The starting design was a nanobody (VHH) modelled against a DUF4440 domain-containing protein from Chloroflexota. Residues are numbered sequentially along each chain, not by an antibody scheme.

Starting design: QVQLVESGGGLVQAGGSLRLSCAASGFTLSSYSVWWYRQAPGKEREWVAAILAGSGSTWYADSVKGRFTISRDNAKNTVYLQMNSLKPEDTAVYYCNVIKKINDYGFENYWGQGTQVTVSA

Target: MNRRHSRQNATFWLARLNCDVAALVRLMADEAVQINSVGRVVSKAEVIASFDSSERHWDETHSNDFRVRVYDETTVVIGPWQARGVNTGQTFEYSARYLSVWIWRDGRWQMTVDQSTDIT

Predicted starting complex, target first:
């Protein structure tokens, strides 16, 4: 397993947890798209805008046991994503399986495509 | 009616400067993140700069960082893009974009009609 790819993936999920817009802007390619659980194609701008309002509060997120496949300058990551939080005093949990595609460009790994499917 | 109108484009020599404006009507622009995009002939639209509503943080594409500055004037309900040290590669139609999150999975996008910037060698 390439430790560089694992670190970048972990940093991406941690940036989402912490609403770290600077990290998201750096890690996502400018042309990046995300496909959400209802099949909508979401742009980088839309992803960033979703963290702008601080409407969602996650207390804990993690992505353990993700798998990495390396094809030269392209990397595919597949893994679970789990999160917990409290909203108005009620605990909630969320689970998903994601697939992300990263490319090596301009001296860094950049996520170009991300897709998540909710786990019910 | 929600409307965005870009202005300030034109023809300029390399090394010159222009200031673009994105004026909004029908909503309060300071409540939303504002994005500038550009599209050169034969190319896909690309992100250039953004200013976030909440924090007011600004972000720039690598190709314009250090040369372009985005700012907001809430009294005029307007966002500006100051473009310095312009290069022929900056030639494009520039668009402003406002994104409204409508639920956990959905967004509405509002675009202006665009303003042409042409940078001659």
């Amino acid at each position: 397993m390439n430790r560089r790819h694992s670190r970048q993936n972990a940093t991406f999920w941690l940036a989402r947890l912490n609403c770290d817009v600077a990290a998201l802007v750096r890690l996502m390619a400018d042309e990046a798209v995300q496909i959400n659980s209802v099949g909508r194609v979401v742009s980088k701008a839309e992803v960033i805008a979703s963290f702008d309002s601080s409407e969602r509060h996650w207390d804990e997120t993690h992505s353990n046991d993700f798998r990495v496949r390396v094809y030269d300058e392209t990397t595919v990551v597949i893994g679970p994503w789990q999160a917990r939080g409290v909203n108005t005093g009620q605990t909630f949990e969320y689970s998903a399986r994601y697939l992300s595609v990263w490319i090596w460009r301009d001296g860094r790994w950049q996520m170009t495509v991300d897709q998540s499917t909710d786990i019910t | 009616q929600v409307q965005l109108v870009e202005s300030g484009g034109g023809l300029v020599q390399a090394g010159g400067s222009l200031r673009l404006s994105c004026a909004a009507s029908g909503f309060t622009l300071s409540s939303y993140s504002v994005w500038w995009y550009r599209q050169a002939p034969g190319k896909e639209r690309e992100w250039v700069a953004a200013i976030l509503a909440g924090s007011g943080s600004t972000w720039y594409a690598d190709s314009v960082k250090g040369r372009f500055t985005i700012s907001r004037d809430n009294a005029k309900n307007t966002v500006y893009l100051q473009m310095n040290s312009l290069k022929p590669e900056d030639t494009a139609v520039y668009y402003c974009n406002v994104i409204k999150k409508i639920n956990d999975y959905g967004f509405e996008n509002y675009w202006g009609q665009g303003t042409q910037v042409t940078v001659s060698a």

The binder sat across a target helix running from A45 to D52. Its W35 and I99 covered the small, nonpolar side chains there, while N109 hydrogen-bonded to target E46. CDR2 gathered around target D52, with binder W59 resting on a second helix, and CDR3 reached toward target N36, V38 and R56. All structures here were computer models, and every effect on binding was predicted from them rather than measured.

The first mutant was K101T+D104E+G106Q, all in CDR3. K101 had rested on target S50, D104 had formed a salt bridge with target R56, and G106 had grazed target R40. Given these edits, the binder was predicted to bind about as before, so they were dropped. T101 and Q106 only brushed the target, and E104 hydrogen-bonded to target N87 instead of pairing with R56. The salt bridge was probably replaceable.

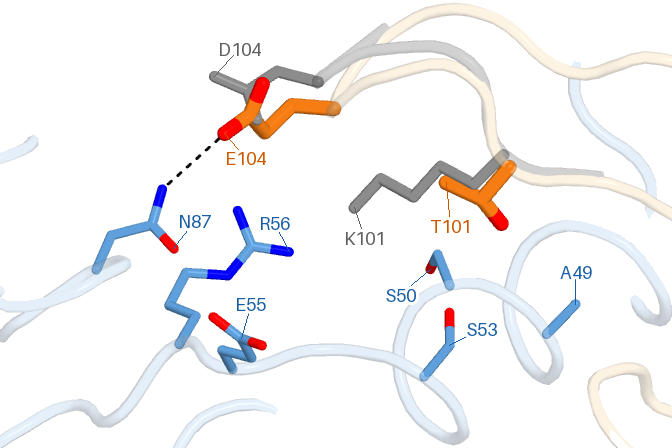
K101T and D104E near target A49, S50, R56 and N87, with old side chains in gray, new ones in orange and target residues in blue. Only one of the repeated predictions is pictured each time, with dashes for its possible hydrogen bonds; the text follows the consensus of the predictions, so the two can differ.

D104L+F107A replaced the same aspartate along with a ring that had lain over target V42, E46 and S50. The pair seemed to leave predicted affinity intact and was not kept. The pose shifted: L104 settled against target N36 and V38, A107 retained only E46, and binder I102 moved onto the helix. Those gains may have offset the loss of the ring and several neighbouring contacts.

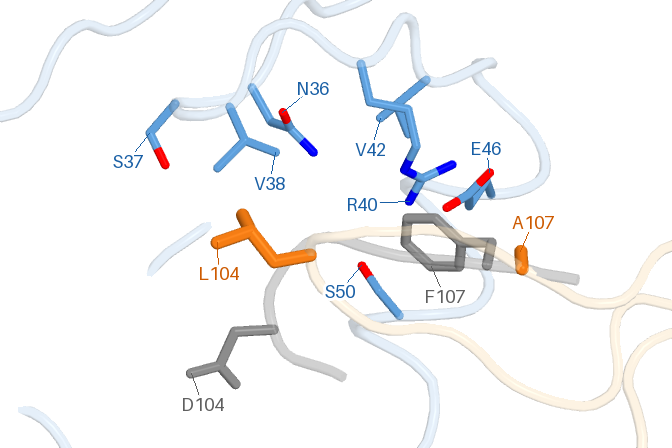
F107A and D104L beside target N36, V38, V42, E46 and S50.

Next came G54N+K101A. In CDR2, G54 had made a backbone hydrogen bond to target D52, while K101 had touched target S50. This combination improved predicted binding and became the working design. N54 kept the bond and also leaned on D52, and A101 still reached S50. Binder S33 let go of D52, but binder S55 gained backbone and side-chain hydrogen bonds to it. A closer fit around the aspartate could explain the gain, though neither edit was tested alone.

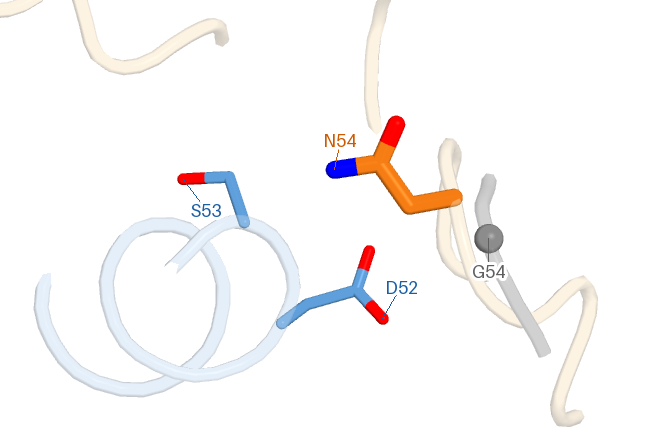
G54N beside target D52 and S53.

In L52F+S55F+F107I, the outgoing L52 had contacted target I48 and D52, S55 had hydrogen-bonded to D52, and F107 had spanned target R40, V42, E46 and S50. The set appeared severely detrimental to predicted binding and was discarded. The model could not place the binder reliably. Phenylalanine lacks serine's hydroxyl, and two new rings may have crowded the polar site around D52.

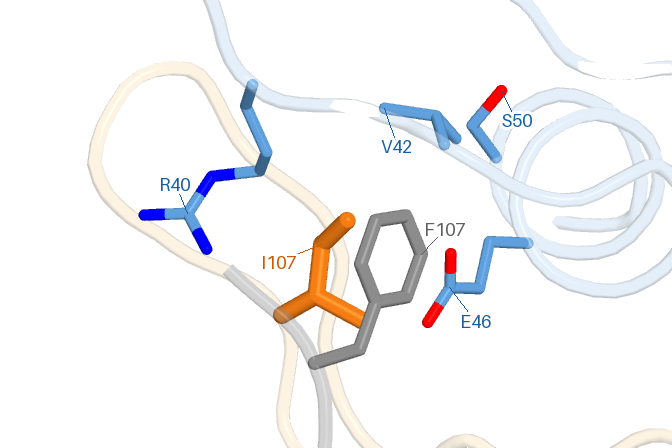
F107I among target R40, V42, E46 and S50.

Mutant L52M+F107I revisited the leucine on target I48 and D52 and the ring beside target R40 and E46. Predicted binding was enhanced, and both edits entered the working design. Flexible M52 kept the leucine's partners, while I107 lay against R40 and E46 and added a backbone hydrogen bond to R40. Binder A101 and D104 gained backbone bonds to target S53 and N36, respectively, suggesting a better-seated CDR3. Since F107I was acceptable here, the previous mutant's trouble probably lay in CDR2.

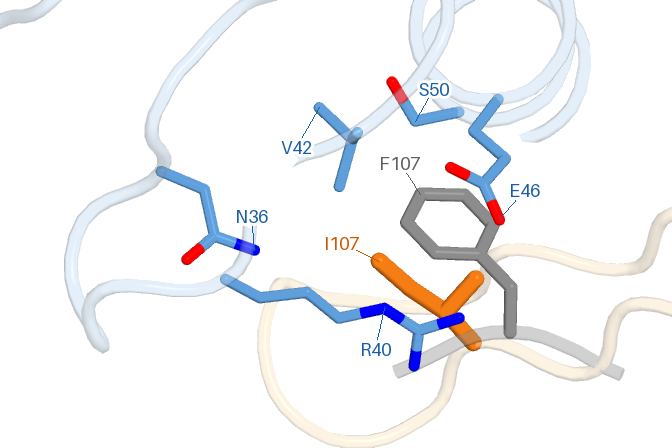
F107I beside target N36, R40, V42, E46 and S50.

S33W+W35Y+A53E altered CDR1 and CDR2 together. S33 had skimmed target A49, W35 had covered target A45 and I48, and A53 had bonded to target D52 through its backbone. With these edits the binder was expected to bind far worse, and they were set aside. No dependable pose emerged. Crowding at 33, poorer coverage of the helix at 35 and a negative charge near D52 were all plausible causes.

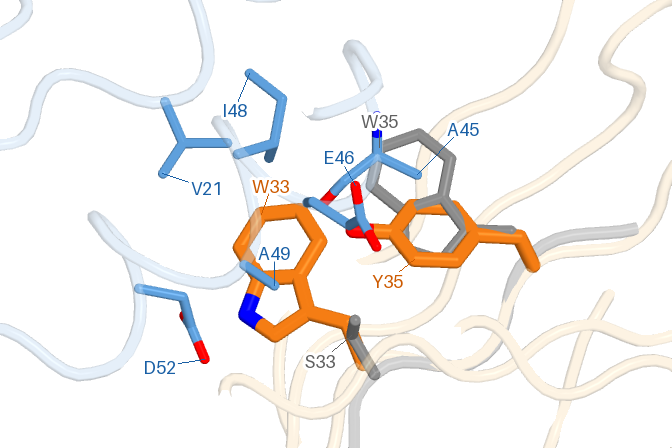
W35Y and S33W, laid onto the earlier pose, near target A45, I48, A49 and D52.

S33T+I99R changed that lightly engaged serine and an isoleucine seated on target A45, E46 and A49. The pair seemed to diminish predicted affinity sharply and was dropped. Again the binder's placement was uncertain. Although arginine can pair with glutamate, its long, charged side chain probably suited the two alanines poorly. A contribution from T33 could not be excluded.

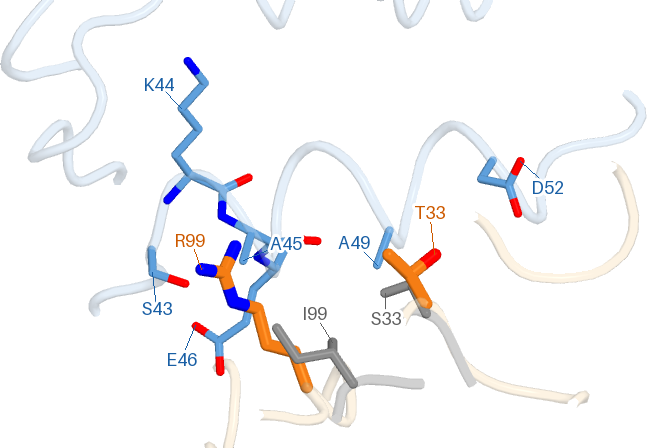
I99R and S33T, laid onto the earlier pose, near target A45, E46, A49 and D52.

A101G removed a methyl group that had nestled against target A49 and S50, at a residue whose backbone bonded to target S53. This single edit made predicted binding much worse, so alanine stayed. The model found no convincing pose. Lysine, threonine and alanine had all been accommodated here, which suggested that glycine gave up needed contact or made the loop too flexible.

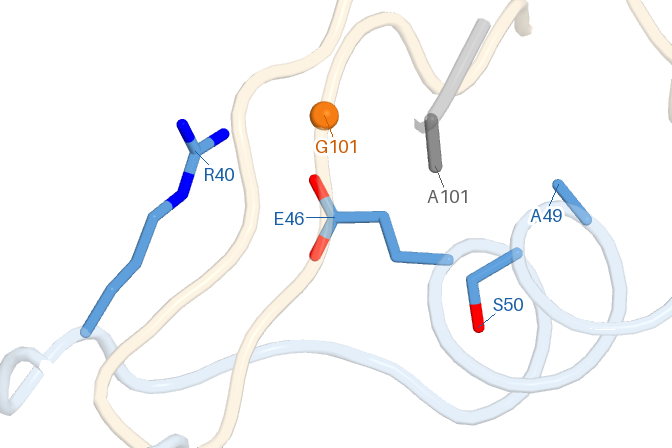
A101G, laid onto the earlier pose, near target E46, A49 and S50.

D104S+I107P changed two CDR3 residues. By this point D104 lay against target N36 and V38 and hydrogen-bonded to N36 and S37, while I107 contacted target R40 and E46. The pair appeared highly detrimental to predicted binding and was not adopted. S104 had no consistent partner, and P107 touched only E46. Binder Y105 picked up a backbone bond to R40, but A101 lost its bond to target S53. Serine may have been too short, and proline, which has no backbone NH, may have distorted the loop.

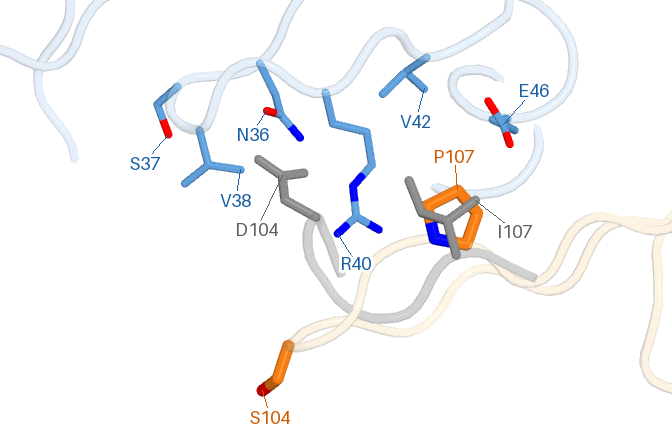
I107P and D104S near target N36, S37, V38, R40 and E46.

Mutant I99F put a ring in place of the isoleucine on target A45, E46 and A49. Predicted binding was greatly diminished, and isoleucine was retained. No trustworthy pose was obtained. Because phenylalanine is also nonpolar, the likely problem was shape: this stretch of helix seemed to need a compact side chain, consistent with the arginine mutant.

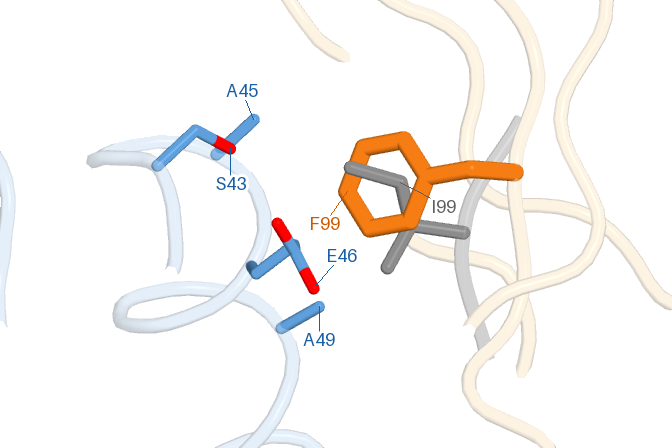
I99F beside target S43, A45, E46 and A49.

D104S+N109G shortened the aspartate on target N36, S37 and V38 and removed the amide that hydrogen-bonded to target E46. Given this pair, the binder was predicted to bind far worse, so the working design stood. S104 bonded to target R56 instead, G109 made no lasting contact, and binder A101 and I107 lost their backbone bonds to the target. CDR3 had apparently loosened, though either edit could have been responsible.

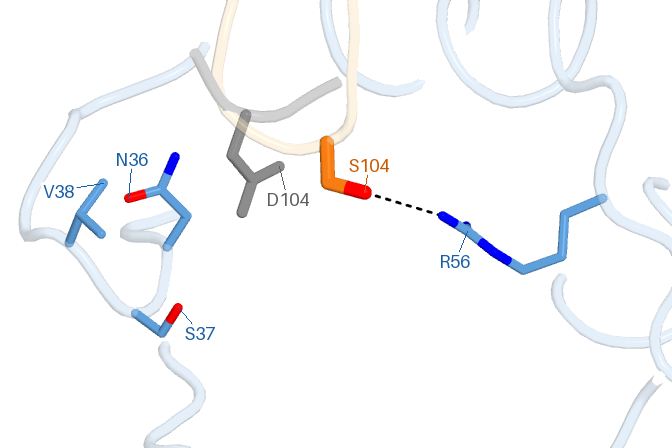
D104S near target N36, S37, V38 and R56.

I107R introduced a positive charge where isoleucine had lain against target R40 and E46. It seemed to reduce predicted affinity steeply and was dropped. R107 formed a salt bridge with E46 but also came close to the like charge of R40, and binder A101 and D104 lost bonds to target S53 and S37. Repulsion and a disturbed loop probably outweighed the new ion pair.

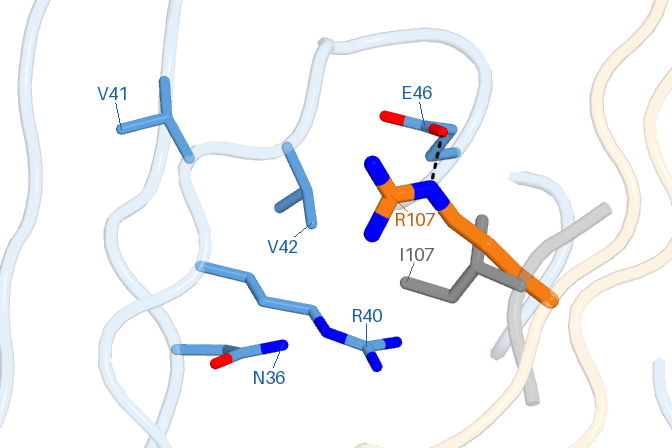
I107R beside target R40, V42 and E46.

W59F reduced the size of the CDR2 ring resting on target V21, A22 and V25. This edit improved predicted binding and joined the working design. F59 kept all three partners and binder M52 now reached V21, although I107 lost its backbone bond to target R40. The smaller ring probably sufficed for this nonpolar patch while letting the methionine settle closer.

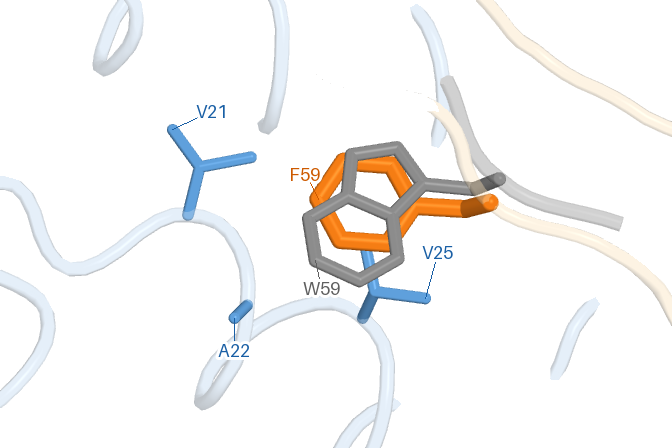
W59F against target V21, A22 and V25.

S55E+A101L replaced the serine hydrogen-bonded to target D52 and the alanine on target A49 and S50. The pair appeared very harmful to predicted binding and was discarded. Binder E55 had no stable contact, and L101 touched only S50. Binder N54 lost a bond to the D52 backbone, and binder D104 left target N36. Putting a carboxylate beside D52 was the likelier cause, since a long lysine had once fitted at 101, but the edits were not separated.

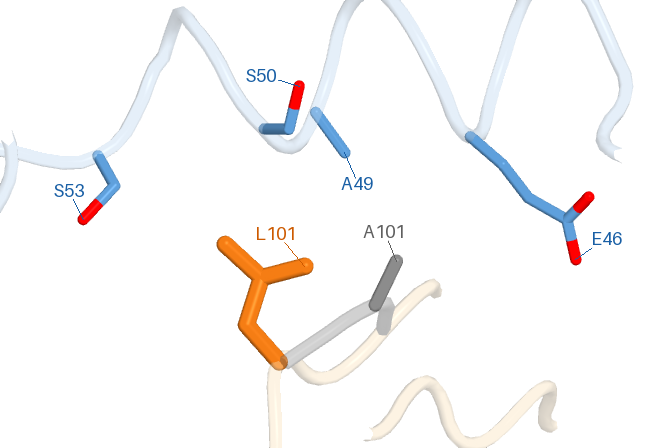
A101L near target E46, A49, S50 and S53.

Mutant I102V+Y105F+G106F changed three CDR3 residues, of which only Y105, on target V38, had made steady contact. Predicted binding was enhanced, and all three edits were kept. V102 lay against target E55 and made a backbone bond to target N87. F105 covered target N36 and V38 and bonded to R40 through its backbone, while F106 had no regular partner. Binder I107 gained target V42, and D104 released S37 and V38. The loop seemed to have found a better seat, but no single edit could be credited.

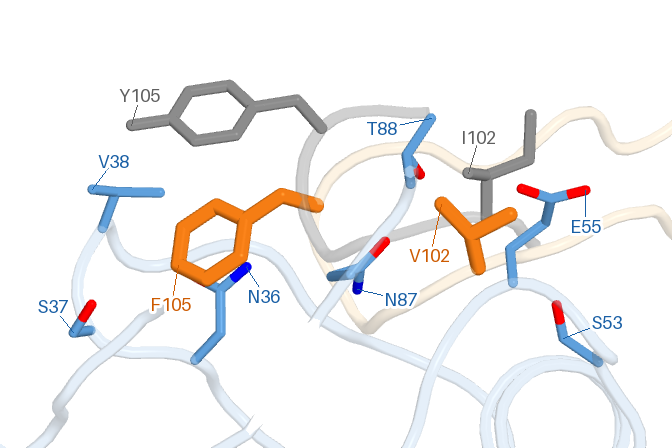
Y105F and I102V near target N36, V38, E55 and N87, with the old binder laid onto the new pose.

That mutant was the best design overall, carrying L52M+G54N+W59F+K101A+I102V+Y105F+G106F+F107I. It had a confidently modelled interface and was predicted to bind far better than the starting design.

Final design: QVQLVESGGGLVQAGGSLRLSCAASGFTLSSYSVWWYRQAPGKEREWVAAIMANSGSTFYADSVKGRFTISRDNAKNTVYLQMNSLKPEDTAVYYCNVIKAVNDFFIENYWGQGTQVTVSA

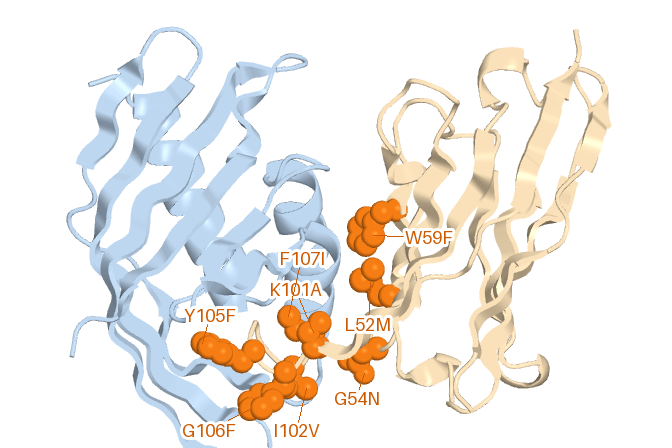
The final complex, with the target in pale blue, the binder in pale orange and side chains that differ from the start as orange spheres.

The predictions favored close-fitting nonpolar side chains on the target's helices. Binder W35, a compact I99 and A101 covered target A45 to S50, while flexible M52 and F59, preferred over tryptophan, met target V21 and its neighbours. Target D52 was best served by neutral hydrogen-bonding groups from binder A53, N54 and S55, and target E46 by binder N109. Around target N36, V38, R40 and V42, the models favored a CDR3 that combined backbone bonds from D104 and F105 with nonpolar contact from F105 and I107.

The clearest things to avoid were phenylalanine at binder position 99, glycine at 101 and arginine at 107, each unfavorable on its own. Mutants with bulky or acidic residues near target D52, arginine at 99 or serine at 104 also fared badly in the predictions, though always alongside other edits.